Interviewer: The binder covers a mostly helical face of an alphaproteobacterial globin, along with a loop near its N-terminus. It is an antibody Fv, and these are the starting sequences.

Target: MATEAPALSPYDRIGGREVLRRITDRFYDLMDTDPAYAELRAMHAPDLSPMREALAGFLSGWCGGPRGWFEANPGKCMMSMHKPFPITRQTATQWADCMSRAIADAAPEDTEVADAMAQVLGQMAKGMARD

Binder: VH: QVQLVQSGAEVKKPGSSVKVSCKASGYPDIYYYYSWVRQAPGQGLEYLGIIDLEDGETNYNEKFKGRVTITADKSTSTAYMELSSLRSEDTAVYYCARSPKVFDLRYFQFSVWGQGTMVTVSS VL: DVVMTQSPLSLPVTLGQPASISCRSSQSVSDDHGYKYLYWFQQRPGQSPRRLIYEASRRFSGVPDRFSGSGSGTDFTLKISRVEAEDVGVYYCMQSREDPLTFGQGTKLEIK

How should I read the comparisons?

Designer: The structures and their effects on binding are all computed, not measured. Each mutant is compared with the parent sequence, the best design so far. H: and L: mark the binder's heavy and light chains, and unprefixed residues are the target's. Numbering is sequential along each chain.

Interviewer: Does H:Arg98→His + H:Phe103→Trp weaken the interaction?

Designer: Yes, the predicted interaction is far weaker. In the parent's CDR-H3, H:Arg98 forms a salt bridge with Glu112, while H:Phe103 rests against Trp62, Met117 and Val120. Histidine is shorter and mostly neutral, and tryptophan adds bulk. The mutant cannot be placed reliably on the target, so its contacts are unknown, and this pair alone cannot assign blame.

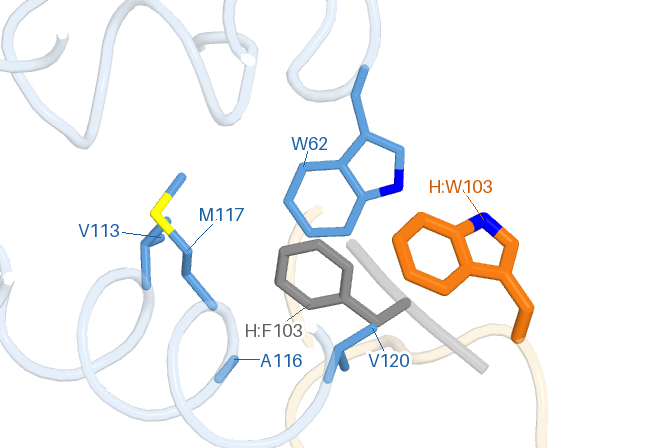
H:Phe103→Trp is laid onto the parent's pose near Trp62, Met117 and Val120, with the old side chain gray, the new one orange and target residues blue. Only one of the repeated predictions is pictured each time, with dashes for its possible hydrogen bonds; a bond that most other predictions lack is treated as absent in the text.

Interviewer: What does H:Arg98→Lys + L:Phe60→Asp do to binding?

Designer: It greatly weakens predicted binding, and no dependable pose emerges. Lysine keeps the positive charge but may not reproduce arginine's pairing with Glu112. In CDR-L2, L:Phe60 lies against Asp115, so an aspartate there could bring like charges together. Either substitution might be responsible.

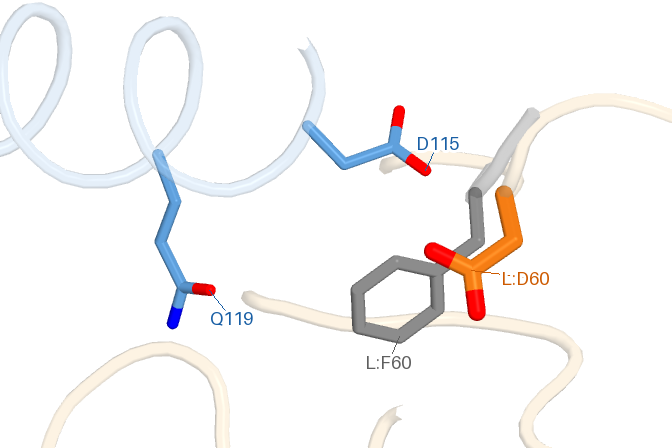
L:Phe60→Asp is laid onto the parent's pose beside Asp115 and Gln119.

Interviewer: Is the H:Pro28→Ala + L:Tyr35→Glu mutant predicted to be the better binder?

Designer: No, it is predicted to be worse. In CDR-L1, L:Tyr35 hydrogen-bonds to Gln119 and leans on Gln123, whereas glutamate keeps only the Gln123 contact. The CDR-H1 position just grazes Ala5 as either proline or alanine. The lost hydrogen bond is a plausible cause, though removing proline could also loosen its loop.

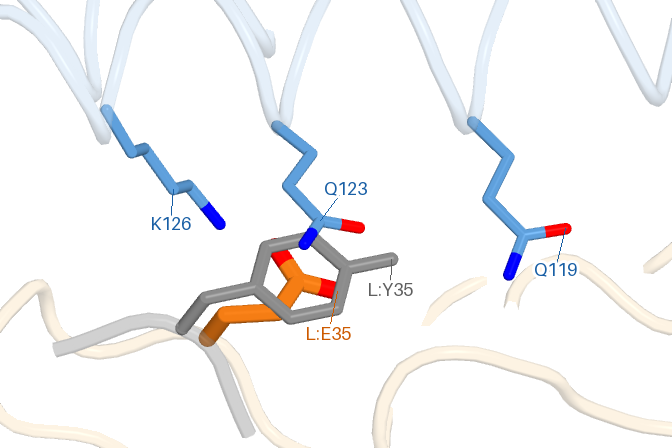
L:Tyr35→Glu is shown with Gln119, Gln123 and Lys126.

Interviewer: Does H:Ser111→Asn + L:His33→Val weaken the interaction?

Designer: Yes, the predicted loss is large. In CDR-H3, asparagine still touches Glu112 but lacks serine's hydrogen bond to it. In CDR-L1, valine keeps histidine's contact with Lys126 but loses Gly127 and the hydrogen bond to the Ala129 backbone. L:Arg51 also stops packing against Asp115. The damage could come from either site or both.

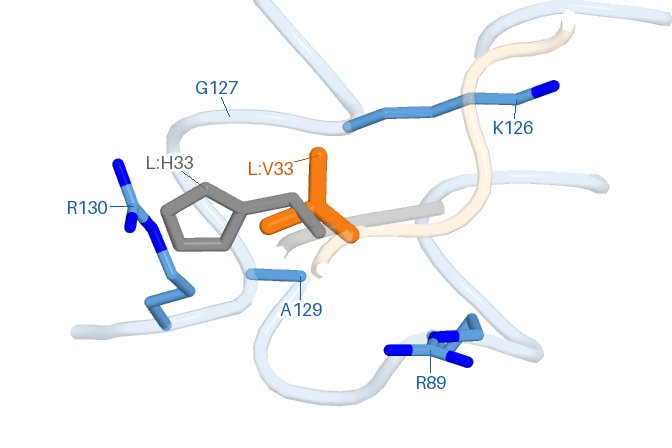
L:His33→Val is shown with Lys126, Gly127 and Ala129.

Interviewer: What does H:Arg98→His do by itself?

Designer: It sharply weakens predicted binding, again leaving the pose uncertain. This substitution is therefore enough to account for the first mutant's result, and the effect of that tryptophan stays unknown. I infer that histidine lacks the reach and charge to sustain the Glu112 salt bridge.

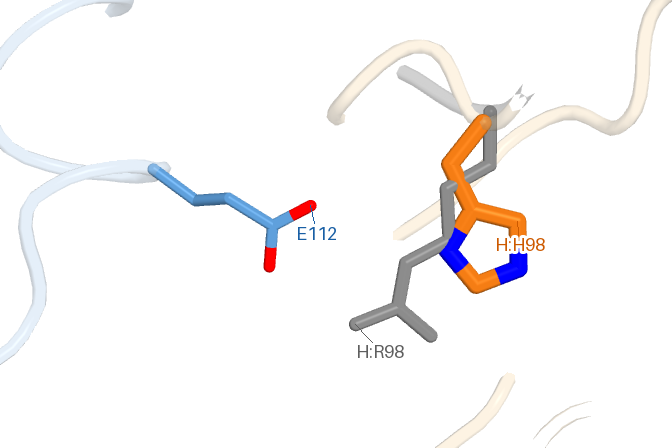
H:Arg98→His is laid onto the parent's pose beside Glu112.

Interviewer: Is L:Tyr35→Leu + L:Phe60→Lys predicted to bind better?

Designer: No, it is predicted to be far worse, with no trustworthy arrangement to inspect. Leucine cannot supply tyrosine's hydrogen bond to Gln119. Lysine might seem a natural partner for Asp115, but it replaces a ring packed there, and L:Arg51 already pairs with that charge. Their effects cannot be separated.

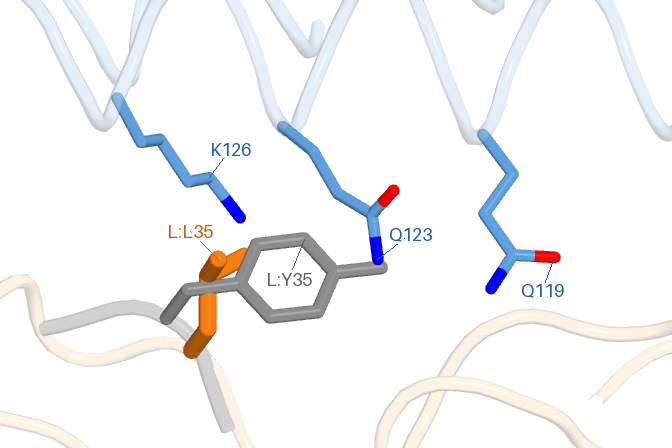
L:Tyr35→Leu is shown with Gln119, Gln123 and Lys126.

Interviewer: Does H:Tyr107→Ile + L:Ser30→Thr weaken the interaction?

Designer: No, the modelled interaction tightens, and this becomes the parent sequence. In CDR-H3, isoleucine keeps tyrosine's packing against Gln119 and Val120 while giving up Gln123. Neither serine nor threonine at the CDR-L1 site consistently touches the target. A compact hydrophobic side chain may fit better beside Val120, although threonine could help indirectly.

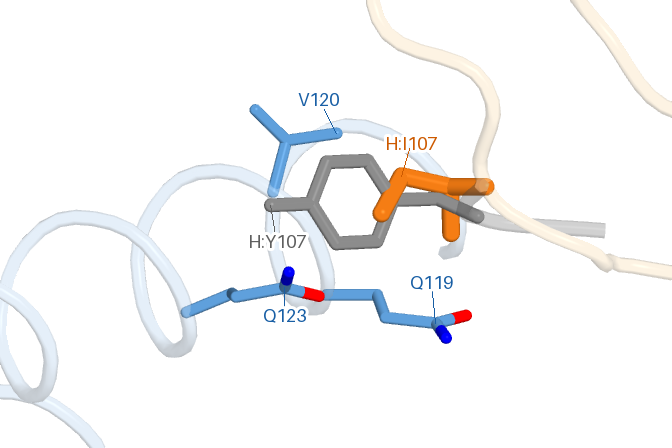
H:Tyr107→Ile is shown with Gln119, Val120 and Gln123.

Interviewer: What does H:Leu105→Ile do to binding?

Designer: Nothing notable; predicted binding holds steady. This CDR-H3 leucine only brushes Val120, while isoleucine settles against Met124. Meanwhile, H:Val102 loses a contact with Trp62, so gain and loss may cancel. The parent keeps leucine.

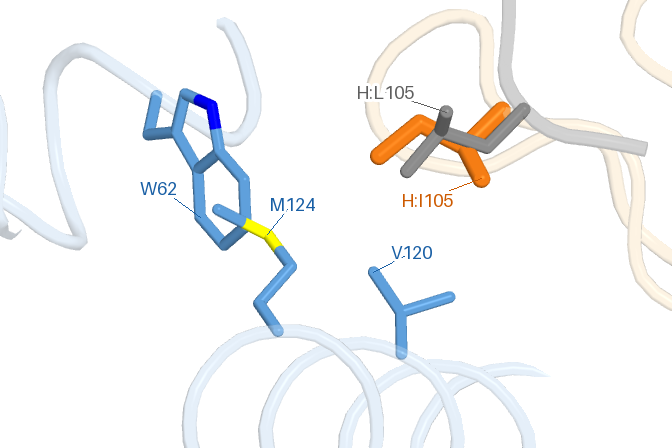
H:Leu105→Ile is shown with Trp62, Val120 and Met124.

Interviewer: Is the L:Leu101→Val mutant predicted to be the better binder?

Designer: Yes, it is predicted to be better and becomes the parent sequence. Neither residue at this CDR-L3 position makes lasting contact with the target, so direct contacts do not explain it. Elsewhere, H:Tyr31 gains packing against Leu8, L:Tyr39 against Gln119, and H:Gln109 gains a hydrogen bond to the Asp115 backbone. The smaller side chain may let the loops settle differently.

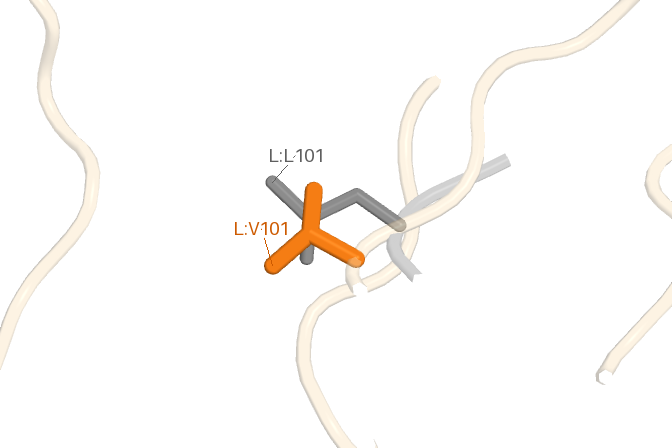
L:Leu101→Val is shown with no target residue close enough to draw.

Interviewer: Does H:Phe103→Val + H:Ser111→Gly weaken the interaction?

Designer: Yes, it weakens the predicted interaction. H:Phe103 now lies against Trp62 and Met124, and valine retains only Trp62. Glycine gives up serine's packing and hydrogen bond with Glu112. New contacts from H:Pro100 to Val113 and from H:Gln109 to the Ala116 backbone apparently do not compensate. Both replacements of H:Ser111 lose its hydrogen bond, which suggests it matters, though neither comes alone.

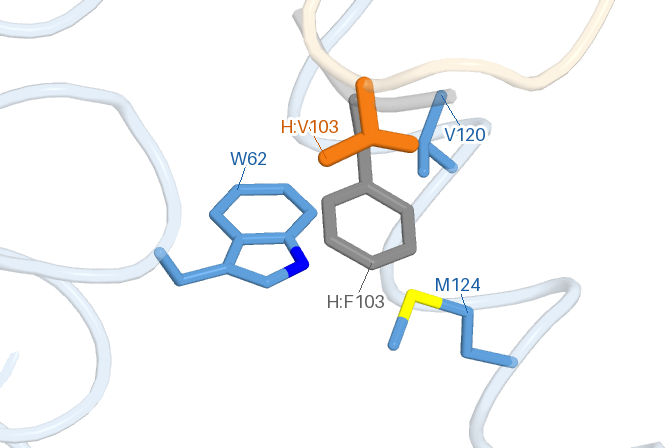
H:Phe103→Val is shown with Trp62, Val120 and Met124.

Interviewer: What does L:His33→Asp do to binding?

Designer: It weakens predicted binding. Aspartate stays against Lys126 and Gly127 but, like valine earlier, loses the hydrogen bond to the Ala129 backbone. That may be the cause, although the heavy chain's contacts change too: H:Phe103 gains Cys63, Met117 and Val120, while H:Tyr31 loses Leu8 and H:Val102 loses Ala116 and Met117.

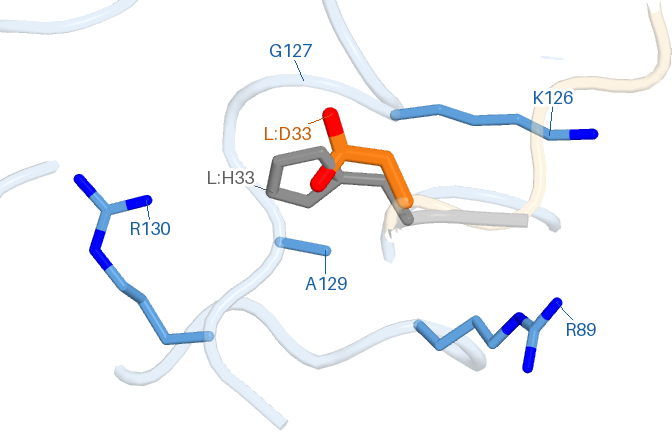
L:His33→Asp is shown with Lys126, Gly127 and Ala129.

Interviewer: Is H:Val102→Ile + H:Leu105→Ile predicted to bind better?

Designer: No, it is predicted to be comparable, so the parent stays. H:Ile102 keeps Ala116 and Met117 but trades Pro10 and Val120 for Trp62. H:Ile105 keeps Val120 and trades Gln123 for Met124, which H:Phe103 stops touching. These conservative CDR-H3 substitutions seem to redistribute hydrophobic packing without improving it.

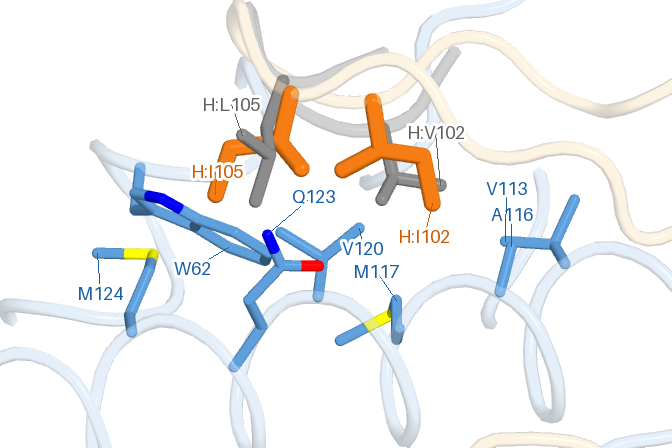
H:Val102→Ile + H:Leu105→Ile is shown with Trp62, Ala116, Met117, Val120 and Met124.

Interviewer: Does H:Asp29→Leu + H:Phe103→Gly weaken the interaction?

Designer: No, the predicted interaction tightens, and both substitutions enter the parent sequence. In CDR-H1, a salt bridge to Arg13 gives way to leucine packing against Leu8 and Arg13. H:Tyr27 also gains packing with Leu8, and H:Tyr32 with Arg13. Glycine loses Met124 and scarcely reaches Trp62, H:Val102 loses Ala116 and Met117, and H:Arg98 ends up near the similarly charged Arg13. Better packing near the N-terminus may outweigh those costs, or glycine may relax CDR-H3; neither substitution can take sole credit.

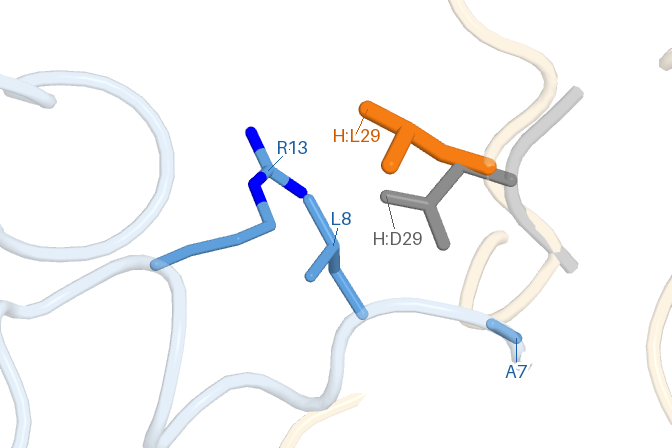
H:Asp29→Leu is shown with Ala7, Leu8 and Arg13.

Interviewer: What does H:Val112→Arg + L:His33→Lys do to binding?

Designer: Very little; computed binding holds steady, and neither is kept. At the end of CDR-H3, arginine only skims Glu112, as valine does. Lysine loses histidine's packing against Lys126 and Gly127 but preserves the hydrogen bond to the Ala129 backbone. Set beside the valine and aspartate mutants at L:His33, this suggests that the bond matters more than the packing.

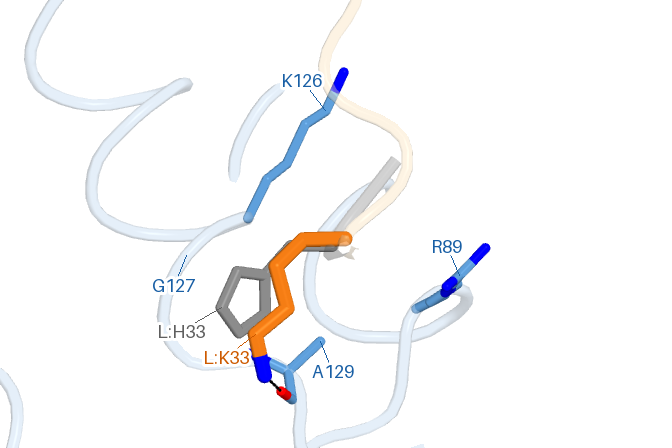
L:His33→Lys is shown with Lys126, Gly127 and Ala129.

Interviewer: Is the H:Tyr32→Leu + L:Arg58→His mutant predicted to be the better binder?

Designer: No, it is predicted to be about equal, and the parent stays. In CDR-H1, leucine loses tyrosine's hydrogen bonds and packing with Arg13 and Glu112, retaining just a glancing contact with Arg13. In CDR-L2, histidine drops the Asp97 salt bridge but also removes a positive charge near Lys126, which it hardly touches. That relief, with new packing of H:Tyr27 against Pro6, may offset the losses.

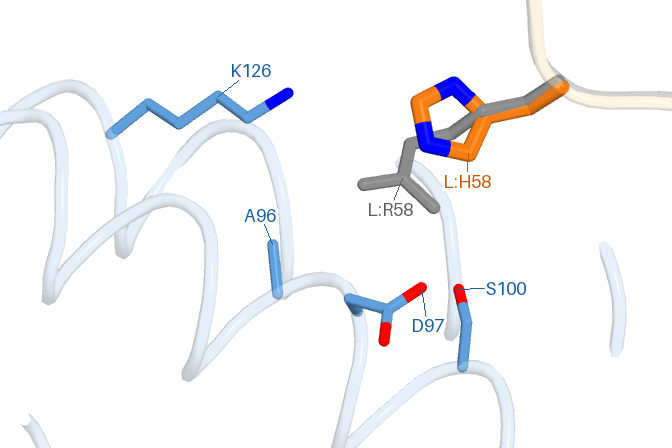
L:Arg58→His is shown with Asp97 and Lys126.

Interviewer: Which design comes out best overall?

Designer: The one carrying H:Asp29→Leu + H:Phe103→Gly + H:Tyr107→Ile + L:Ser30→Thr + L:Leu101→Val. It is predicted to bind far better than the start, with a confidently modelled interface.

Its sequence is: VH: QVQLVQSGAEVKKPGSSVKVSCKASGYPLIYYYYSWVRQAPGQGLEYLGIIDLEDGETNYNEKFKGRVTITADKSTSTAYMELSSLRSEDTAVYYCARSPKVGDLRIFQFSVWGQGTMVTVSS VL: DVVMTQSPLSLPVTLGQPASISCRSSQSVTDDHGYKYLYWFQQRPGQSPRRLIYEASRRFSGVPDRFSGSGSGTDFTLKISRVEAEDVGVYYCMQSREDPVTFGQGTKLEIK

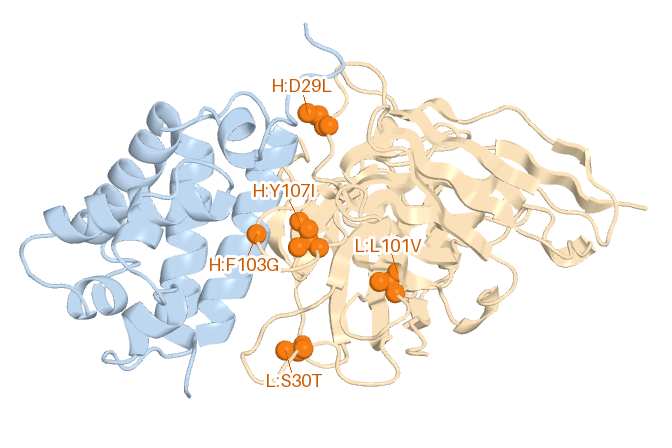
The whole final complex shows the target in pale blue and the binder in pale orange, with side chains that differ from the start as orange spheres.

Interviewer: What does this target want from a binder?

Designer: The predictions favor polar partners along the helix running through Glu112, Asp115 and Gln119. The clearest case is the long, positive H:Arg98 at Glu112. Paired substitutions also suggest keeping the small hydroxyl side chain of H:Ser111 at Glu112, the ring of L:Phe60 at Asp115, and the hydrogen bond from L:Tyr35 to Gln119. At L:His33, they favor a side chain that hydrogen-bonds to the Ala129 backbone, as histidine and lysine do.

For packing, they favor aliphatic side chains, with H:Leu29 by Leu8 and Arg13 and H:Ile107 by Val120, though each arrives with another substitution. The Trp62 patch appears not to need the ring of H:Phe103, and the smaller L:Val101 helps from outside the interface. They argue against histidine in place of H:Arg98 and against giving up those hydrogen bonds, while the salt bridges to Arg13 and Asp97 appear expendable when other contacts compensate.